Client: The target is a 2Fe-2S ferredoxin from Nitrospirota: MSMPHVTFLHSQGRSGSVPRNTTLLDAAKELGFPLNHDCGGNASCTTCRVEVQSGGEHLSEIDFEEQDLLDREALSEPWHRLGCQAKVLGDVIVKVPETKWAAPTTEKSEAQGVDIR

The starting nanobody, numbered sequentially: QVQLVESGGGLVQAGGSLRLSCAASGSISNLRRAGWYRQAPGKQREVVATSKSDKPPDYADSVKGRFTISRDNDKNTVDLQMNNLKPEDTADYYCRALFRLPGGLYPTYWGQGTQVTVSS

Modelled complex:
């Protein structure tokens, strides 16, 4: 049983192997990459979004619910996925946007060396 | 590039039936999901039924038991059979298709819509 290799392209990016059927969000947690997930992974926001670079056929198929949320936020390009919904089934490389969203007050102010908030 | 064209809408009395059809104008060999949405005046667009290649279709609670989605690979269509229609089913109905391209990319396409009016 081979373990999928996941690469998160980002200035603080990580890569490594995770169990099959791990979401990209959980893979990020296992690899120590702080992928945003303001809604806690409940598919009610897009802060965990990633952009597929290669190996997108190795992610679980997008459902209309995920697509509807992305469309609502004007993220309808075909390479967008929500990290909390996409399960890893094989090797994949995703790009994580460097952008920041409005943060919860307490946790973001500690997490960052980020000056802006 | 795929175009989706809906047909079969119209005026029908409550309790009647209509069959909507969604024809695709390109290759559908990569079609992974198809569905019907509707939008009533002044309301948000909502999903009505979805067809999945490897699982039973899903339906909105308001249409379960009355509507049936089916896929006809020979005709390259996705159909919605609507039985026991009610005035609250009055809406513009839209076909949606999700395709899989090489590299696991999922472009999605919408039809232009077909109007269904159910009169009492």
């Amino acid at each position: 049983m081979s373990m999928p290799h996941v690469t998160f392209l980002h200035s603080q990016g990580r890569s490594g192997s995770v169990p099959r059927n791990t979401t990209l969000l959980d893979a990020a947690k296992e690899l120590g990459f702080p992928l945003n997930h303001d809604c806690g992974g409940n598919a009610s926001c897009t802060t965990c979004r990633v952009e597929v670079q290669s190996g997108g056929e190795h992610l679980s198929e997008i459902d209309f619910e995920e697509q509807d949320l992305l469309d609502r936020e004007a993220l309808s390009e075909p390479w967008h996925r929500l990290g909390c919904q996409a399960k890893v089934l094989g090797d994949v490389i995703v790009k994580v946007p460097e952008t920041k969203w409005a943060a919860p007050t307490t946790e973001k102010s500690e997490a960052q060396g980020v000056d802006i908030r | 590039q795929v175009q989706l064209v809906e047909s079969g809408g119209g005026l029908v009395q409550a309790g009647g039936s209509l069959r909507l059809s969604c024809a695709a104008s390109g290759s559908i060999s990569n079609l992974r999901r198809a569905g019907w949405y509707r939008q009533a005046p002044g309301k948000q667009r909502e999903v009505v039924a979805t067809s999945k290649s490897d699982k039973p279709p899903d339906y909105a609670d308001s249409v379960k038991g009355r509507f049936t989605i089916s896929r006809d690979n020979d005709k390259n269509t996705v159909d919605l059979q609507m039985n026991n229609l009610k005035p609250e089913d009055t809406a513009d109905y839209y076909c949606r298709a999700l395709f899989r391209l090489p590299g696991g990319l999922y472009p999605t396409y919408w039809g232009q819509g077909t109007q269904v009016t159910v009169s009492s």

Consultant: All structures and binding outcomes here are computed from predicted interfaces, not measured.

Client: Does G35S compromise predicted binding relative to the starting design?

Consultant: Yes, it does. The binder's Gly35, in CDR1, only grazes target Phe64, and with serine the complex cannot be placed reliably. There may be too little room for even a small side chain. The starting design remains our reference.

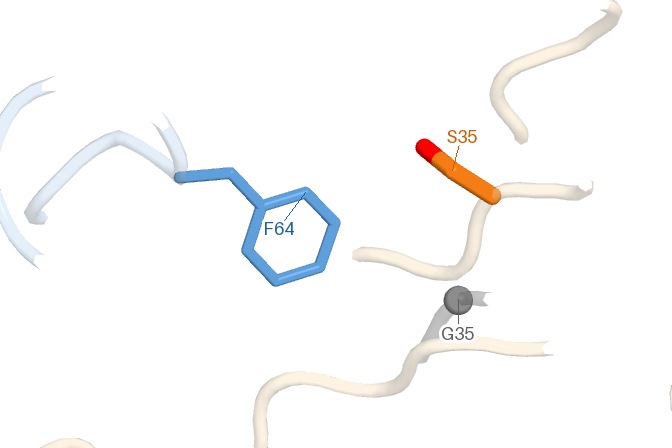
G35S beside target Phe64, with the old side chain gray, the new one orange and target residues blue. Only one of the repeated predictions is pictured each time, with dashes for its possible hydrogen bonds; some don't hold up in repeat predictions, and the text doesn't count them.

Client: With T50A, K52Q and L98I, would the modelled binder hold the target more firmly?

Consultant: Yes, much more firmly. In CDR2, Ala50 keeps threonine's contact with target Phe64, while Gln52 makes no consistent contact where lysine brushed target Asp63. In CDR3, Ile98 still meets target Phe64 but trades Ile62 for Gln67, and binder Leu105 gains target Val52. The fit around the aromatic ring may be better, though no single swap can take the credit. This becomes the reference.

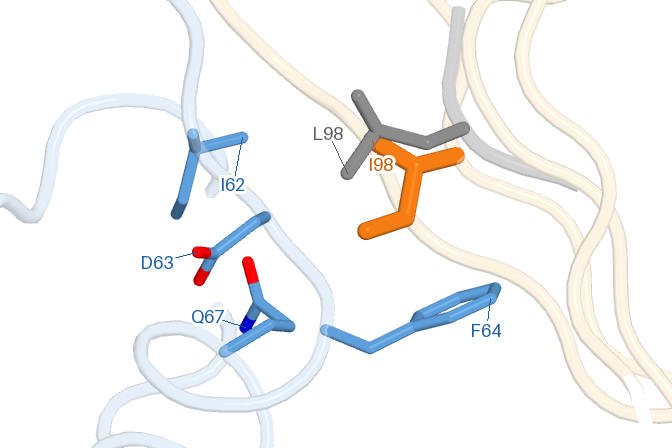
L98I with target Ile62, Asp63, Phe64 and Gln67.

Client: Do A34G, A50Y and G104Q give the target a stronger predicted partner?

Consultant: No, a far weaker one, with no dependable binding position. Binder Ala50 rests against target Phe64 and Ala34 skims it, while Gly104 lies at the edge of target Gly56 and Glu57. Tyrosine or glutamine could crowd these spots, and glycine could loosen CDR1. We keep the reference.

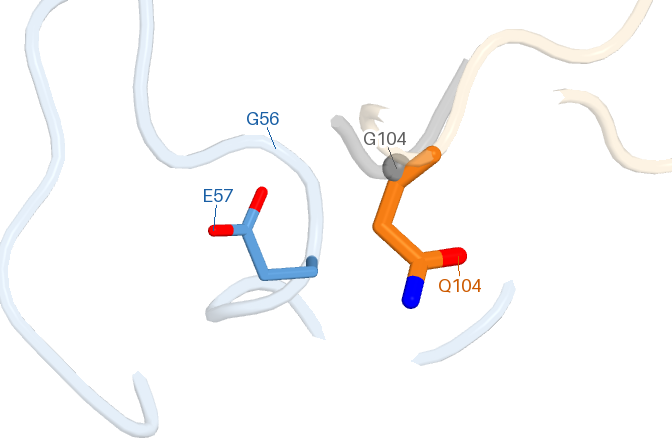
G104Q near target Gly56 and Glu57.

Client: Is the variant with R96D, G103K and T108H a predicted improvement or a regression?

Consultant: A large regression, and its placement is uncertain. In the reference, binder Arg96 forms salt bridges with target Asp68 and Asp71, so aspartate would put like charges together. The other CDR3 swaps affect Gly103, whose backbone hydrogen-bonds to target Gly56 and Glu57, and Thr108, which touches target Gln67. Charge reversal is a plausible cause, but is not isolated.

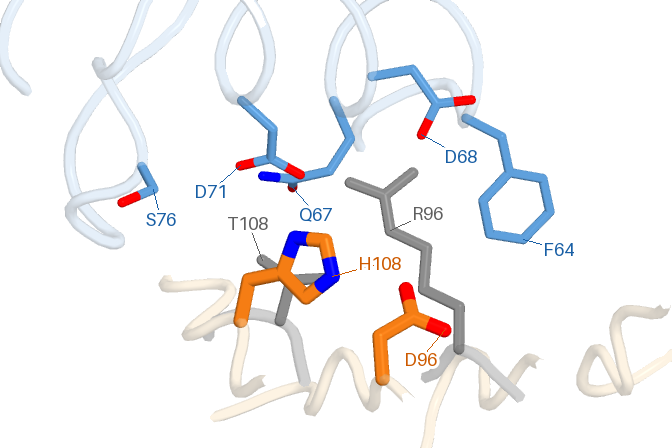
T108H and R96D with target Phe64, Gln67, Asp68, Asp71 and Ser76.

Client: Are R100Y, L105F and P107R expected to increase affinity?

Consultant: No, a decrease is expected. Within CDR3, Tyr100 engages target Glu61 and the Ile62 backbone more than arginine did, and Phe105 keeps leucine's contacts with target Val52, Pro78 and Trp79. But Arg107 hardly reaches Pro78, which proline lay against, and binder Tyr106 shifts its backbone hydrogen bond from target Pro78 to His80. Losing the rigid proline may rearrange the loop.

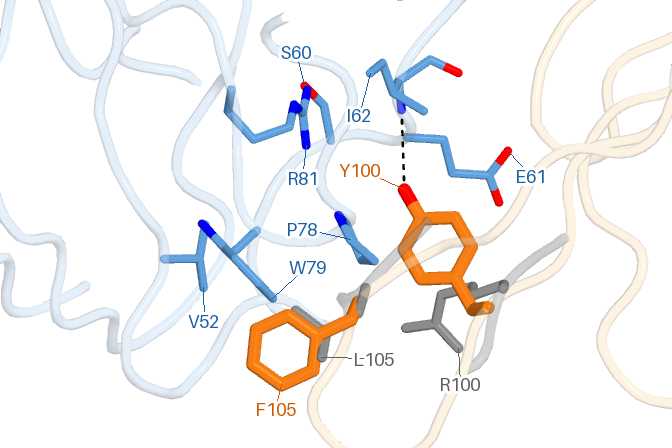
L105F and R100Y with target Val52, Glu61, Ile62, Pro78 and Trp79.

Client: Do R32N, R33Y and G104Y compromise modelled binding?

Consultant: Yes, severely, leaving no credible arrangement. Binder Arg32 pairs with target Glu61, while Arg33 hydrogen-bonds to the target's Ile62 backbone and lies along Asp63 and Phe64. The variant strips both positive charges from beside an acidic loop and adds bulk at Gly104. Either change could be responsible.

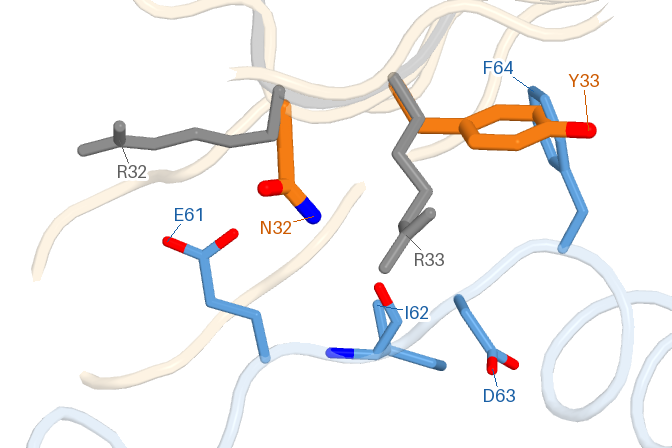
R33Y and R32N laid onto the earlier design's pose, with target Glu61, Ile62, Asp63 and Phe64.

Client: With R33I alone, would the predicted hold be firmer?

Consultant: Yes, firmer. Isoleucine keeps the contacts with target Asp63 and Phe64 but cannot make arginine's hydrogen bond to the Ile62 backbone. Binder Arg32 takes that over and adds a salt bridge to Asp63, although binder Tyr37 and Arg96 lose some packing. A branched hydrophobic side chain seems to suit Phe64 while letting its neighbour do the polar work. This is the new reference.

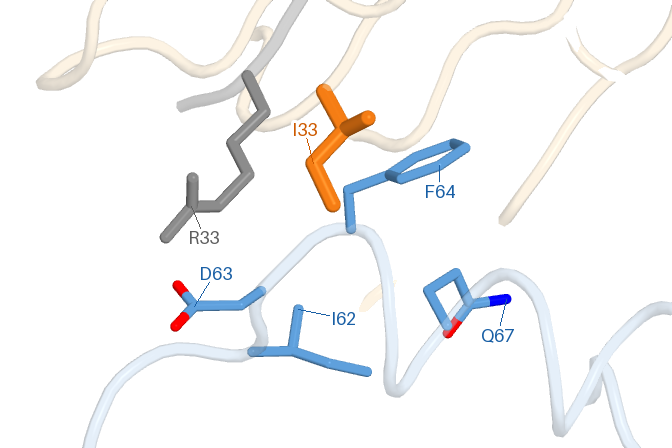
R33I with target Ile62, Asp63, Phe64 and Gln67.

Client: Do R32K, G103L and Y106I make a stronger partner in the predictions?

Consultant: No, a much weaker one that cannot be positioned with confidence. Lysine keeps the charge of binder Arg32 but lacks its broad guanidinium group, which suits bridging target Glu61, Asp63 and the Ile62 backbone. The other swaps may disturb the backbone hydrogen bonds from binder Gly103 to target Gly56 and from binder Tyr106 to target Pro78.

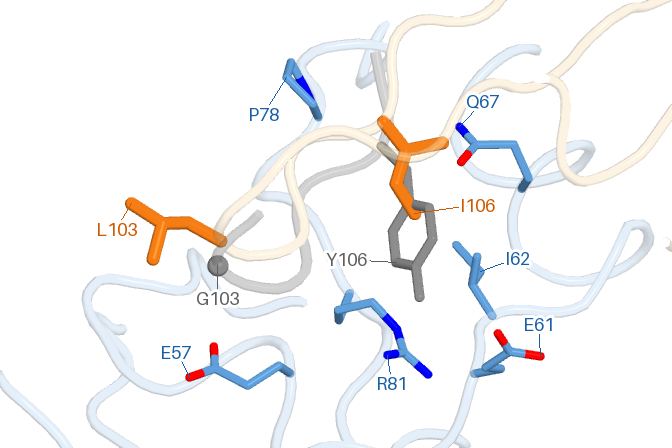
Y106I and G103L with target Glu57, Glu61, Ile62 and Pro78.

Client: Are R100E, G103S, Y106W and P107R together an improvement or a regression in modelled binding?

Consultant: A large regression, with no settled complex. Binder Arg100 now forms a salt bridge with target Glu61, which glutamate would be expected to repel. The remaining swaps alter the CDR3 residues facing target Gly56, Ile62 and Pro78, so the blame cannot be narrowed down.

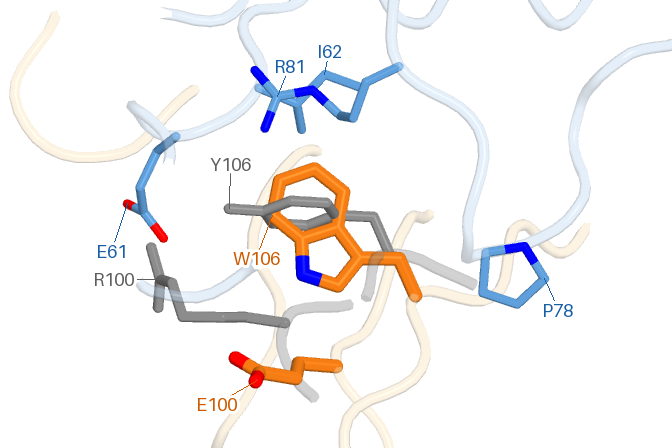
Y106W and R100E laid onto the earlier design's pose, with target Glu61, Ile62, Pro78 and Arg81.

Client: Is G104L by itself expected to increase affinity?

Consultant: No, a large decrease is expected, and the binder has no reliable placement. Its Gly104 only brushes target Gly56 and Glu57, so lost contacts explain little. The loop probably needs glycine's small size or unusual backbone angles, which would also fit the earlier variants carrying glutamine or tyrosine there.

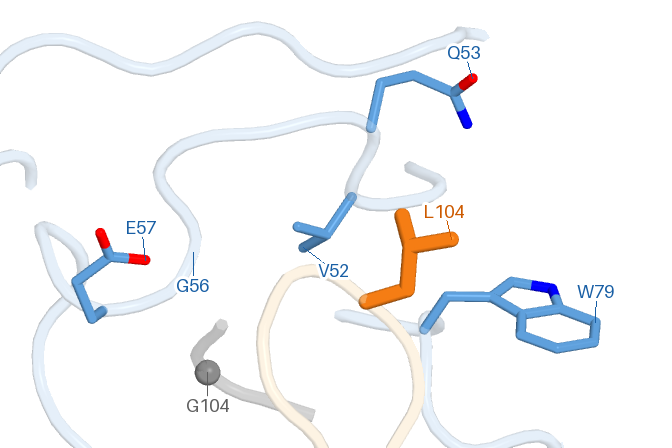
G104L laid onto the earlier design's pose, with target Val52, Gly56, Glu57 and Trp79.

Client: Do I33Y, R96S, G103K and Y106Q compromise predicted binding?

Consultant: Yes, heavily, and the docking is uncertain. Serine cannot replace binder Arg96's salt bridges to target Asp68 and Asp71. Tyrosine may crowd target Phe64 where Ile33 fitted, glutamine removes the ring beside target Ile62, and lysine adds bulk next to target Gly56. Their separate effects are unknown.

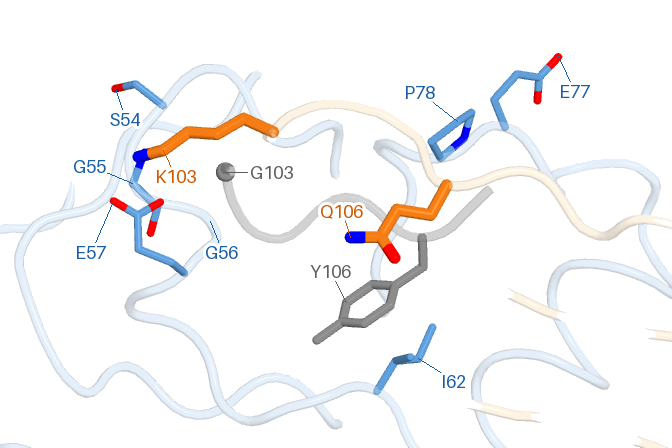
Y106Q and G103K laid onto the earlier design's pose, with target Gly56, Glu57, Ile62 and Pro78.

Client: With I33L, G104N and L105V, would the modelled grip be firmer?

Consultant: No, far less firm, with no trustworthy binding mode. Leucine reshapes the contact with target Asp63 and Phe64, and valine shortens the side chain reaching target Val52, Pro78 and Trp79. Since replacing binder Gly104 with leucine was enough on its own, asparagine there might account for the result.

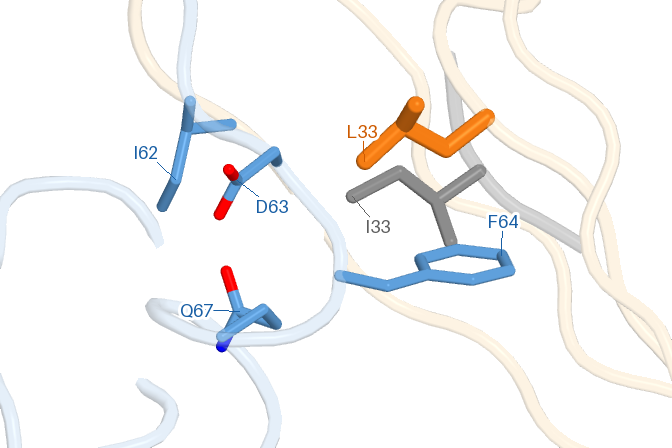
I33L with target Ile62, Asp63, Phe64 and Gln67.

Client: Do S29D, D54G, K55R and T108S give the target a stronger predicted partner?

Consultant: Yes, a stronger one. Binder Ser108 hydrogen-bonds to the backbone of target Ser76, which threonine only skimmed. In CDR2, Arg55 pairs with target Glu65 where lysine paired with Asp63, and binder Gln52 now hydrogen-bonds to Asp63. Binder positions 29 and 54 make no lasting contact before or after. The new polar contacts may explain the gain, but it belongs to the swaps as a group. This becomes the reference.

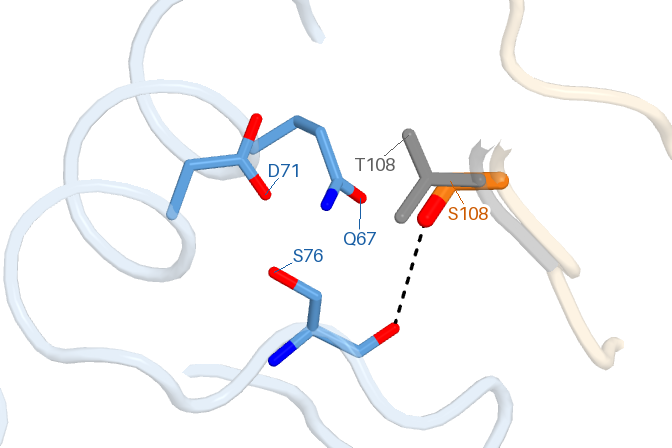
T108S with target Gln67, Asp71 and Ser76.

Client: Is Y106R a predicted improvement or a regression?

Consultant: A large regression, without a convincing complex. Binder Tyr106 lies against target Ile62 and hydrogen-bonds to the backbones of Ile62 and Pro78. A flexible, charged side chain presumably cannot stand in for that ring, even on a target with so many acidic residues.

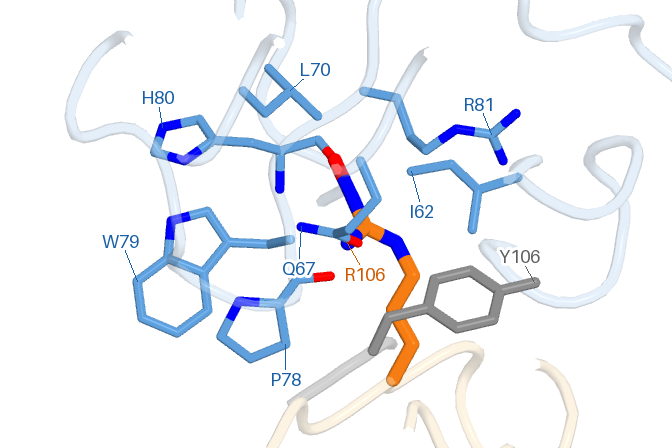
Y106R with target Ile62, Gln67, Pro78 and Arg81.

Client: Is Q52L expected to increase affinity?

Consultant: No, a large decrease is expected. Binder Gln52 hydrogen-bonds to target Asp63 and the Phe64 backbone, whereas leucine can do neither and has no stable contact. Binder Arg32 also loses its hold on target Ile62, and extra packing by binder Tyr37 and Arg96 does not compensate. The amide appears to matter in this design, though it made no consistent contact when introduced.

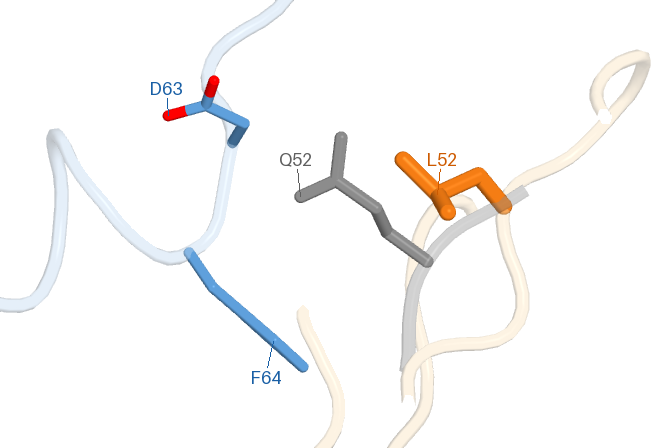
Q52L with target Asp63 and Phe64.

Client: Does L105R compromise modelled binding?

Consultant: Yes, greatly. Binder Leu105 covers target Val52, Pro78 and Trp79, but arginine retains only Pro78. Farther off, binder Arg32 and Gln52 lose their bonds to target Asp63, although Arg96 regains its salt bridge to target Asp68. This greasy patch seems to need a nonpolar partner, consistent with phenylalanine keeping those contacts earlier.

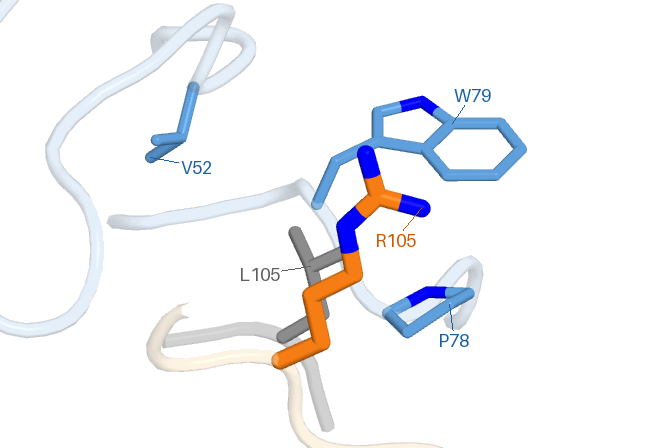
L105R with target Val52, Pro78 and Trp79.

Client: With R32K, I33A, R55Y and P107F, would the predicted hold be firmer?

Consultant: No, much less firm. Binder Lys32 touches only target Glu61, without arginine's salt bridges or backbone hydrogen bond. Ala33 keeps target Phe64 but loses Ile62 and Asp63, and Tyr55 gives up the salt bridge to target Glu65. Phe107 meets target Pro78 as proline did. The thinner network around the acidic loop probably explains the loss.

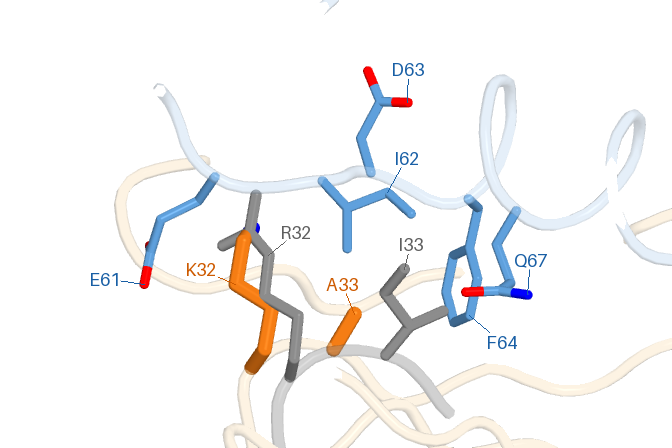
R32K and I33A with target Glu61, Ile62, Asp63, Phe64 and Gln67.

Client: Which design comes out best overall?

Consultant: The one carrying S29D, R33I, T50A, K52Q, D54G, K55R, L98I and T108S. It has a confidently modelled interface and is predicted to bind far better than the start.

Its sequence is: QVQLVESGGGLVQAGGSLRLSCAASGSIDNLRIAGWYRQAPGKQREVVAASQSGRPPDYADSVKGRFTISRDNDKNTVDLQMNNLKPEDTADYYCRAIFRLPGGLYPSYWGQGTQVTVSS

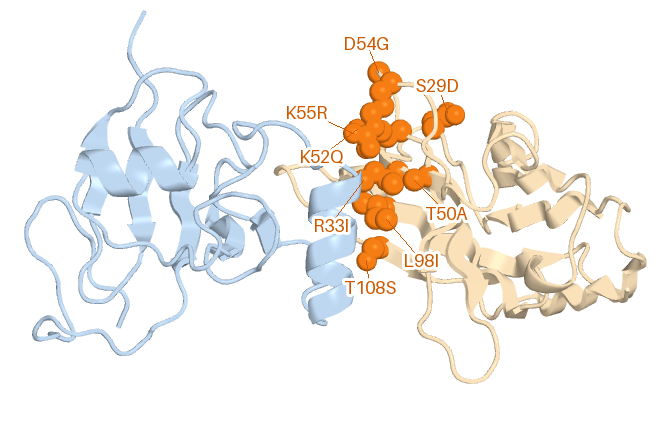
The final complex, with the target pale blue, the binder pale orange and side chains that differ from the start as orange spheres.

Client: What does this target want from a binder?

Consultant: The predictions favor nonpolar contacts surrounded by well-placed charges and hydrogen bonds. Target Phe64 is enclosed by binder Ile33, Tyr37, Val47 and Ala50, while the patch of target Val52, Pro78 and Trp79 takes binder Leu105, with Pro107 alongside. Binder Tyr106 links target Ile62 and Pro78.

For the target's acidic residues, they favor binder Arg32 at Glu61 and Asp63, Arg100 at Glu61, Arg55 at Glu65 and Arg96 at Asp71, with Gln52 bonding to Asp63 and Ser108 to the Ser76 backbone. Several of these preferences rest on combined swaps, so they are less certain.

Single swaps give the clearest warnings: the predictions favor keeping the binder's glycines at 35 and 104, and avoiding leucine at 52 and arginine at 105 or 106. More tentatively, they favor keeping binder Gly103 and avoiding acidic side chains at 96 and 100.